Substitutions in a minibinder against the ChsH2 OB-fold domain

The target was the ChsH2 C-terminal OB-fold domain-containing protein from Mycobacterium.

Target sequence: MPSEFETELVAEGLFTWPSDEPQLIGSERDGVVSFPARPGDPTVLLHRRGKLWGFTTQEFRPPSPPYDGNDTADTFQPFAIGYVELDGQLFVQSRFTVSDPSQLRIGQEMELRIVPYTTRSDGTEVLTFAFAPVEGNSND

Starting binder, 65 residues: GYYEIFIIDKDDEKYVSSPFADGDIPPLNFNREVIDVYKEEIDGKDYIFYELSDGYTLKLEYRER

In silico complex, binder last:
């Protein structure tokens, strides 16, 4: 009996999954927190929330490879990437769930989400992490 | 080689993660103004510092692969 479509993670060991509250998995060594986790170093779970420190938009379809979206230059939708400060830990480079820069403000609270990255030709859905603005008035 | 990046706010220095792919330098155009750039060699290691108008400093440390 064929199985339903499968899901994969963009990479193993990046975040806890499945979980109702996923967390990125980093390392802590000698007081320095890093991500992704480093082989041989003690692991640490990263905070789910942080502050938007900086962002930019990817306005053109990136070179493919390594970009693996199921779009063309005509259907490409811009996306935002940047840095989220996780208090007491590190800055995480991430894409964001919103692409409109007017919806992003330096200093706003952001929360980790696990989102679709791409679908492989065999129907396998690939998941990655992103950060999203936390509910509230984005005009602040 | 590649650069590891740290963001410094006063005495607080934190690592900047890379995506799991490539080891690329992260985008430095992040809606913040760079007002000075300088290079230093400290204990045999090469660094590039970016001073930002709002008081942050980016420290890029060169690493061999």
């Amino acid at each position: 009996m064929p199985s339903e479509f499968e899901t994969e993670l963009v990479a193993e060991g990046l975040f806890t999954w499945p979980s109702d509250e996923p967390q990125l998995i980093g390392s802590e060594r000698d007081g320095v927190v890093s991500f992704p986790a480093r082989p041989g170093d003690p692991t640490v779970l990263l905070h789910r929330r942080g502050k938007l420190w900086g962002f930019t938009t990817q306005e053109f379809r990136p070179p493919s490879p390594p970009y693996d979206g199921n779009d063309t230059a005509d259907t490409f939708q811009p996306f935002a990437i940047g840095y989220v400060e996780l208090d007491g830990q590190l800055f995480v480079q991430s894409r964001f769930t919103v692409s409109d820069p007017s919806q992003l403000r330096i200093g706003q609270e952001m929360e980790l989400r696990i989102v679709p990255y791409t679908t492989r030709s065999d129907g396998t859905e690939v998941l990655t992490f992103a950060f999203a603005p936390v509910e509230g008035n984005s005009n602040d | 080689g590649y650069y590891e990046i740290f963001i410094i706010d006063k005495d607080d220095e934190k690592y900047v993660s890379s995506p799991f792919a490539d080891g690329d330098i992260p985008p430095l155009n992040f809606n913040r103004e760079v007002i000075d750039v300088y290079k230093e060699e400290i204990d045999g290691k090469d660094y590039i510092f970016y001073e930002l108008s709002d008081g942050y400093t980016l420290k890029l440390e060169y690493r061999e692969r």

All structures were computer models, and the effects on binding were predicted from their interfaces rather than measured.

The first candidate was R32M. The binder's R32, in a loop, lay against the target's W53 and hydrogen-bonded to its backbone. Following the substitution, predicted binding was sharply reduced from that of the starting design, our baseline. The variant could not be placed reliably on the target. Methionine keeps a long side chain but cannot donate a hydrogen bond, which may explain the loss.

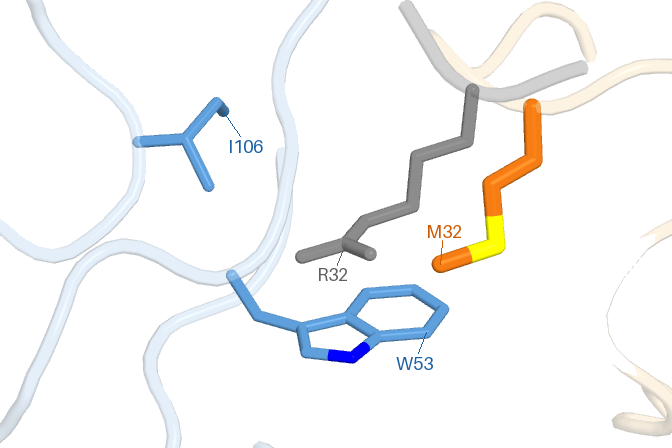
R32M near the target's W53 and I106, with the old side chain gray, the new one orange and target residues blue. Each close-up shows one of several predicted models, with close polar atoms joined by dashes; only those that persist from model to model count as bonds in the text.

R32N replaced the same W53-facing arginine with a short polar residue. Its affinity was estimated to be far below the baseline's. Again no trustworthy binding mode emerged. Asparagine can donate hydrogen bonds but has little reach, so the site probably needed arginine's length and its polar, charged tip together.

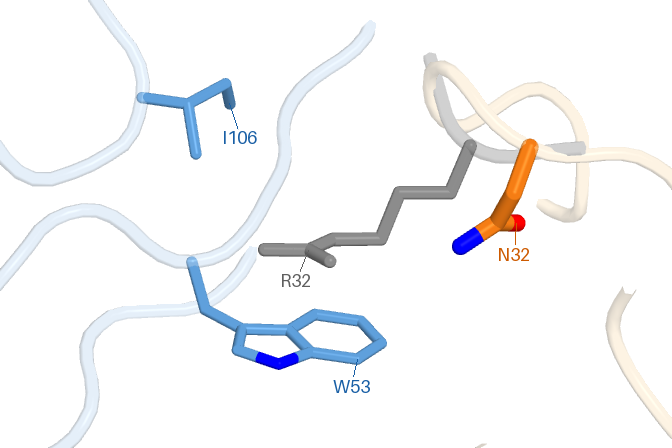
R32N beside the target's W53 and I106.

Next came F30L, in the same binder loop, where the phenylalanine rested on the target's W53, G54, F55 and Y83. This substitution improved binding in the model and became the baseline. L30 still touched G54 and Y83 and gained a backbone hydrogen bond with F55, although the binder's K14 lost its salt bridge to the target's E85. A smaller hydrophobic side chain may have let the loop settle closer to the target strand.

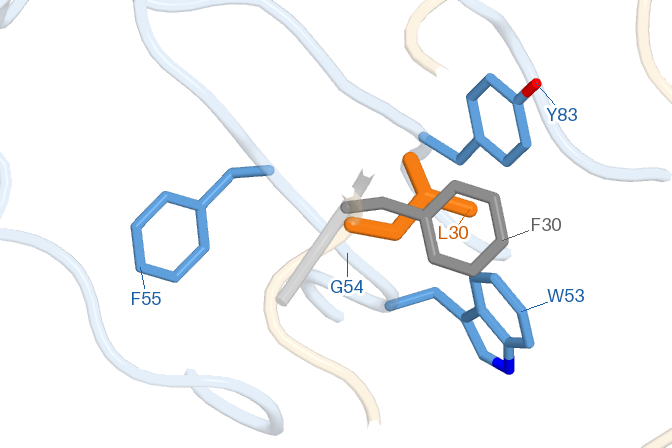
F30L with the target's W53, G54, F55 and Y83.

V16W enlarged a residue in the binder's second strand that contacted the target's Y83. Once it was introduced, the modelled interaction weakened greatly. The tryptophan reached Y83, F91 and V92, but the binder's K14 came away from the target's G88, Q89 and L90. The bulky ring probably pried up the neighboring stretch of strand.

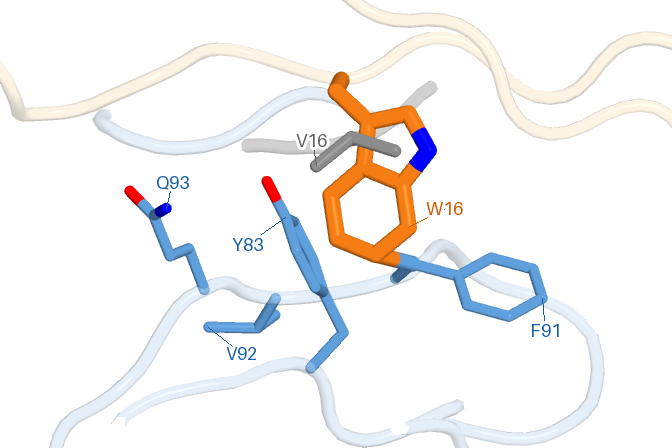
V16W among the target's Y83, F91, V92 and Q93.

K39E reversed a charge on the binder's third strand, where the lysine had no consistent contact with the target. The variant was predicted to bind tighter than the baseline and was carried forward. E39 made no lasting contact either, but the K14 salt bridge to E85 returned, and the binder's V16 and S17 gained contacts with the target's Q93. Any effect was presumably indirect, and the contacts did not reveal its cause.

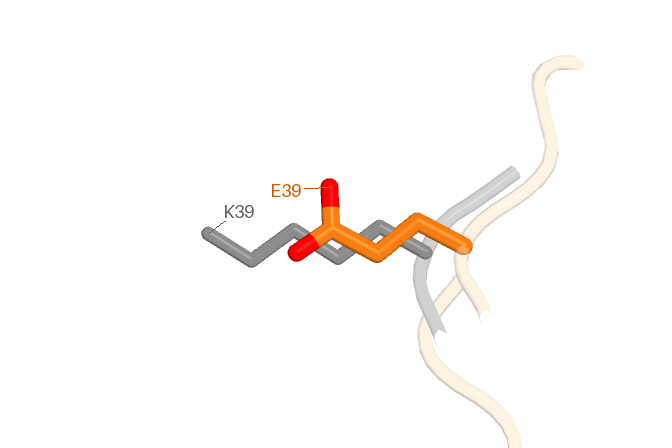
K39E, with no target residue close enough to draw.

I7V trimmed a first-strand residue that sat against the target's W53, Y83 and F91. Following this change, predicted binding was essentially unaltered, and the baseline stayed. Valine kept W53 and F91 while giving up Y83, and hydrogen bonds elsewhere were both gained and lost. A branched hydrophobic residue of either size seemed adequate for this aromatic patch.

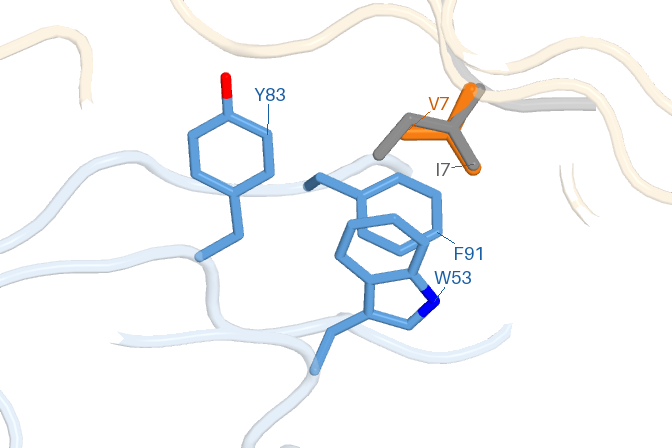
I7V facing the target's W53, Y83 and F91.

D22Y replaced a binder loop aspartate that formed a salt bridge with the target's R95. The variant's estimated affinity was close to the baseline's, and it was not kept. The tyrosine lay against R95 instead, so contact between ring and arginine may have made up for the lost charge pair.

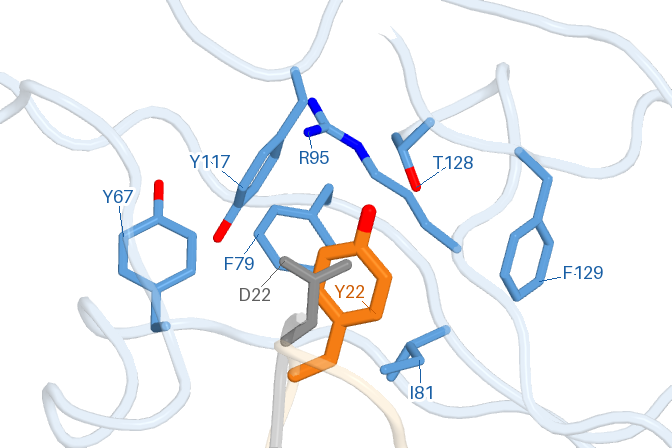
D22Y and the surrounding target residues, including Y67, R95 and Y117.

V16R put a long, charged side chain where the binder's valine now touched the target's Y83, F91 and Q93. It made binding much worse in the model. Arginine kept Y83 and Q93 but lost F91, and the binder's K14 slipped off G88 and Q89. As with tryptophan, the likely trouble was excess size, here with a charge beside aromatic rings as well.

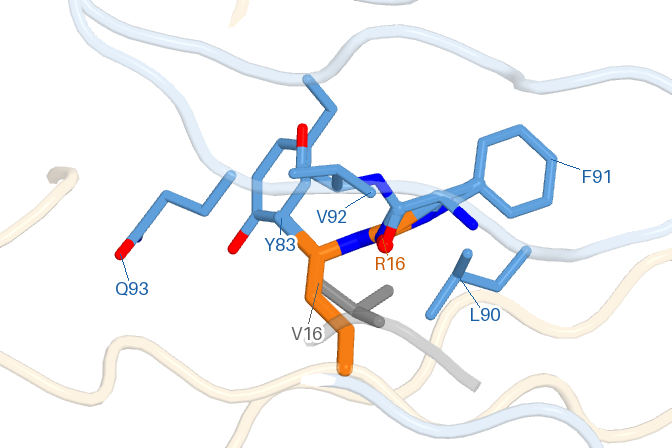
V16R near the target's Y83, F91 and Q93.

Y15F and V16Y were tried together. The binder's Y15 made a backbone hydrogen bond with the target's F91, and V16 contacted Y83, F91 and Q93. With both introduced, the computed interaction weakened severely. F15 touched L90 and F91 without that hydrogen bond, Y16 met the target's V32 instead, and K14 again left G88 and Q89. The strand pairing appeared disrupted, consistent with crowding at position 16, though neither substitution was tested alone.

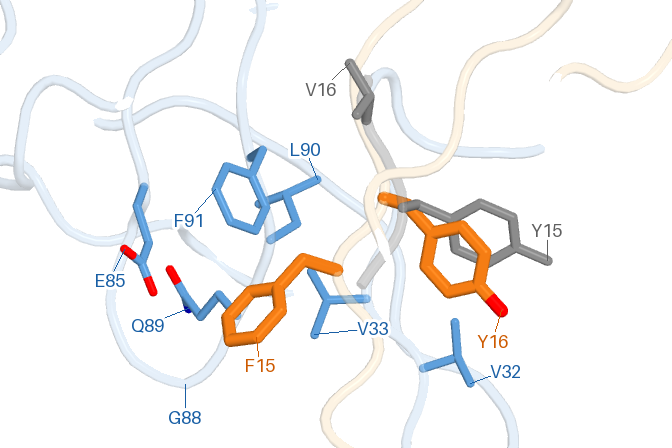
Y15F and V16Y with target residues including V32, L90 and F91.

S17F altered the next residue along, a serine that touched the target's F35 and hydrogen-bonded with F91 and Q93. Against the baseline, the variant was expected to bind far more weakly. Phenylalanine contacted F35 and P36 and retained backbone pairing, but the serine hydroxyl's bond to the Q93 backbone was gone, as was the binder's S18 backbone bond with F35. The ring probably crowded a spot suited to a small polar group.

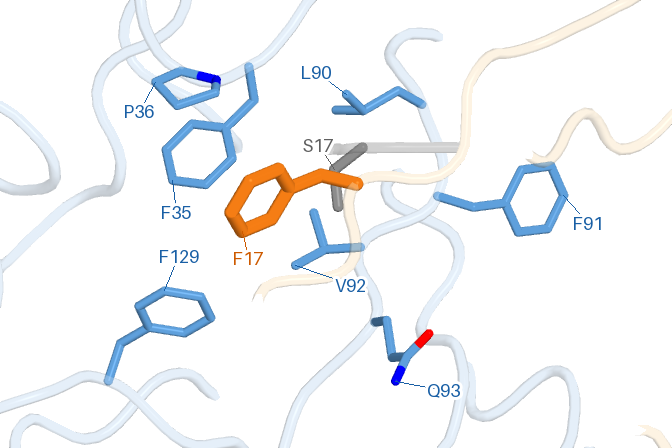
S17F among target residues including F35, P36, F91 and Q93.

L30H changed the binder leucine that by now nestled against the target's W53, G54, F55, T56 and Y83. Following the substitution, predicted binding fell steeply. The binder shifted on the target, and the histidine found no stable partner. A polar ring was probably a poor match for this largely hydrophobic surface.

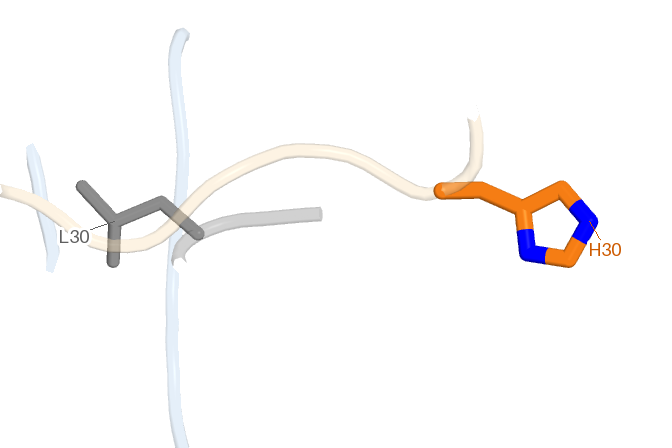
L30H, with the old binder overlaid on the new pose and no target residue near enough to draw.

S17W returned to the binder serine beside the target's F35, F91 and Q93. This variant's affinity was estimated to be much lower than the baseline's. No convincing complex was obtained, which fitted the idea that a large ring had no room there.

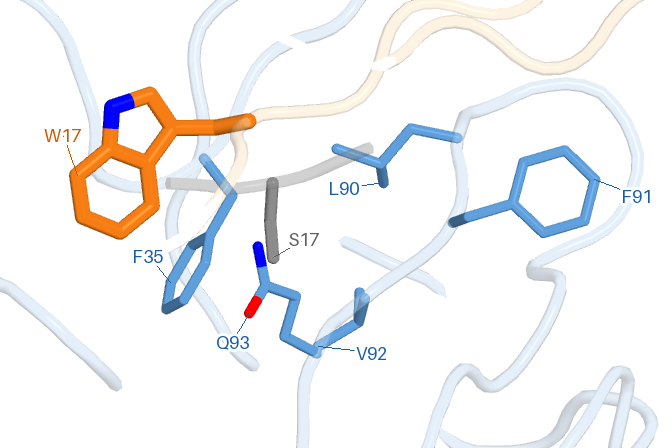
S17W, laid onto the earlier design's pose, near the target's F35, F91 and Q93.

K14R kept the charge of a binder lysine that paired with the target's E85 and ran along G88, Q89, L90 and F91. The substitution worsened modelled binding considerably. Arginine preserved the salt bridge and the F91 contact but lost G88, Q89 and L90. The fit of lysine's slender chain along that turn apparently mattered more than charge alone.

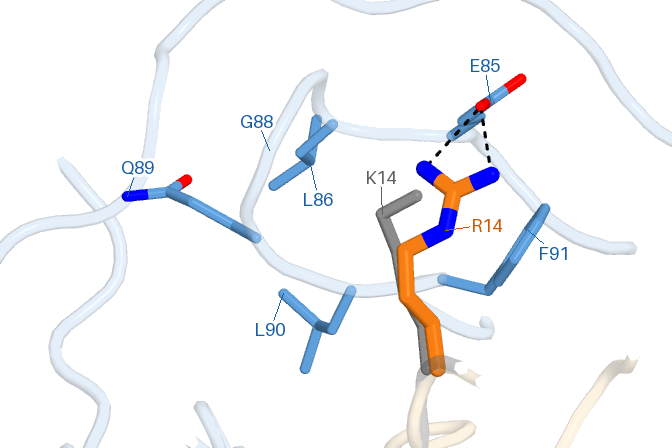
K14R with the target's E85, L86, G88, Q89, L90 and F91.

L58N affected the binder's fifth strand, where the leucine only grazed the target's W53. Once asparagine was in place, the predicted interaction weakened drastically. The variant had no dependable placement. So slight a contact hardly explained this, but the leucine may have supported the binder's own hydrophobic core.

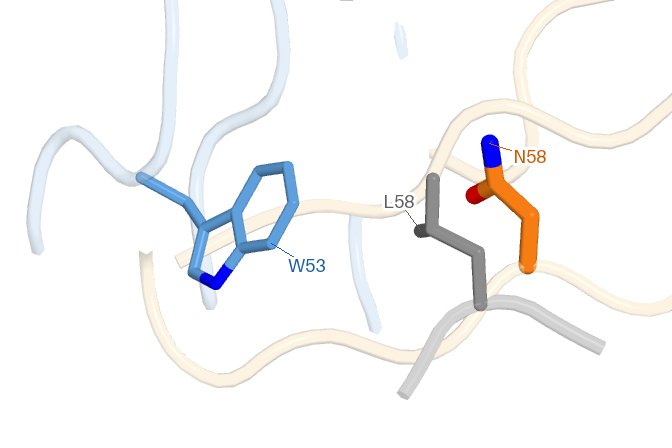
L58N, laid onto the earlier design's pose, beside the target's W53.

Y15K and G23Y came as a pair. The binder's Y15 held its backbone bond to the target's F91, while G23, in a loop, only brushed P66 and Q93. The variant was predicted to bind tighter than the baseline and replaced it. Y23 settled against T56, Q58 and I81, and its backbone hydrogen-bonded to Q93. K15 kept the F91 bond but sat near the like-charged R38, and the salt bridges from the binder's E4 and K14 were lost. The tyrosine's added contact surface was a plausible source of the gain, but the two effects could not be separated.

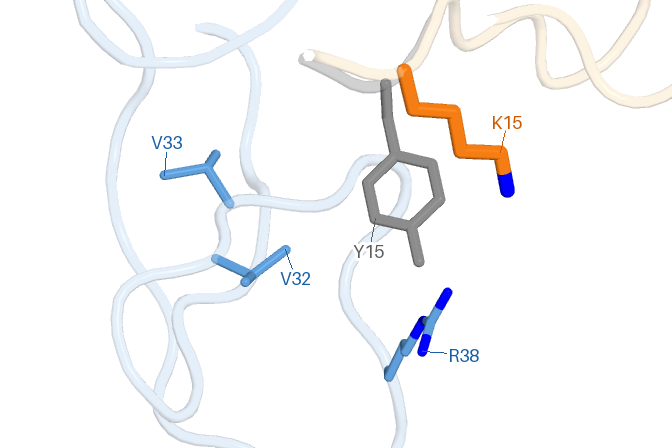
Y15K near the target's V32, V33 and R38.

L30F restored the original phenylalanine where the binder's leucine touched the target's G54 and Y83 and paired with the F55 backbone. Following this reversal, computed binding was greatly reduced. F30 kept Y83 and the backbone bond but lost G54, and the binder's I25 withdrew from T56, I81 and Y83. Since the backbone bond survived, leucine's advantage more likely lay in a size that let the neighboring loop fit.

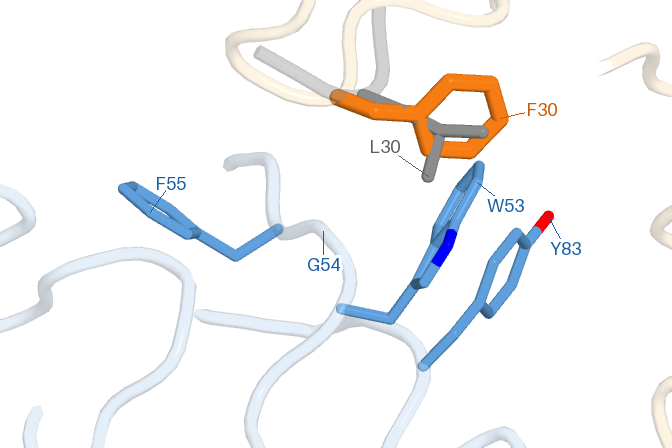
L30F with the target's W53, G54, F55 and Y83.

V16M and S17I were combined. The binder's V16 contacted the target's Y83 and F91, and S17 hydrogen-bonded to the backbones of F35, F91 and Q93. The variant's estimated affinity was far below the baseline's. M16 touched W53 and Y83, I17 made only glancing contacts, and K14 lost G88, Q89 and L90. Either change could have been responsible, as both enlarged positions that had already resisted bulk.

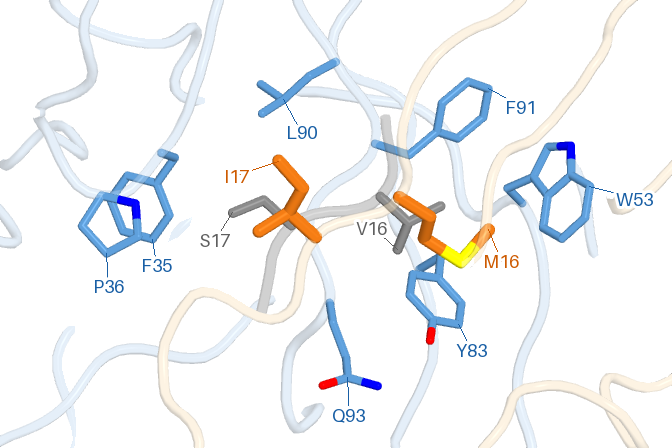
V16M and S17I among target residues including F35, W53, Y83 and F91.

L30E placed an acid at the binder leucine adjoining the target's G54, F55 and Y83. It worsened predicted binding substantially. Glutamate made no sustained contact, and the binder's I25 lost T56 and I81. Burying a charge against this surface would be costly, which probably drove the residue away.

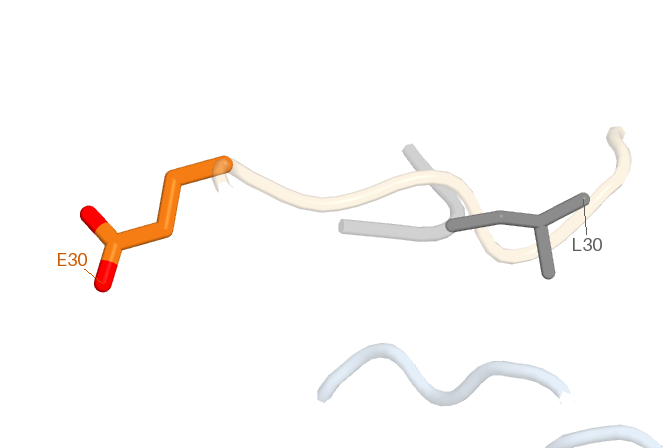
L30E, with the old binder overlaid on the new pose and no target residue within drawing range.

The best design overall carried F30L, K39E, Y15K and G23Y. It was predicted to bind far better than the starting binder, with a confidently modelled interface.

Final sequence: GYYEIFIIDKDDEKKVSSPFADYDIPPLNLNREVIDVYEEEIDGKDYIFYELSDGYTLKLEYRER

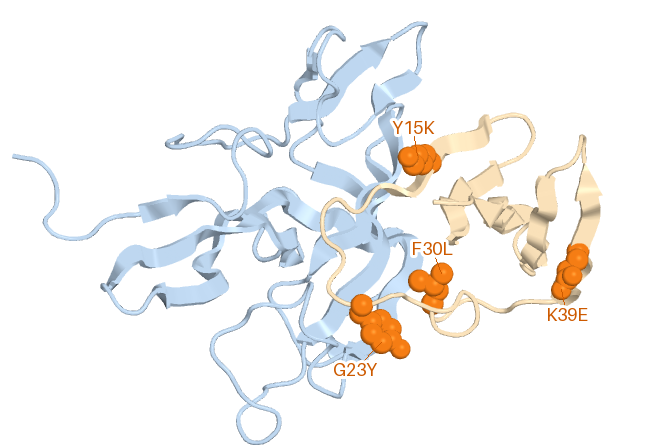
The final complex, with the target pale blue, the binder pale orange and the side chains that differ from the start as orange spheres.

For this target, the predictions favored a binder strand paired with the backbone of F91 and Q93, with lysine at position 14, a compact valine at 16 and a small, hydrogen-bonding serine at 17. They also favored a loop along the target's W53 to T56, with leucine at binder position 30 and arginine at 32. Hydrophobic residues at binder positions 7, 52, 56 and 58 gathered around the target's W53, and position 7 accepted isoleucine or valine. The binder's I25 and Y23 covered the target's T56 and I81, though tyrosine at 23 was tested only together with lysine at 15. Glutamate at 39 was favored without an evident contact.

The predictions argued against larger residues at binder positions 16 and 17, rings or an acid at 30, arginine at 14, methionine or asparagine at 32, and asparagine at 58. Salt bridges to the target's R38, E85 and R95 appeared dispensable, while close fit and backbone pairing seemed to matter more.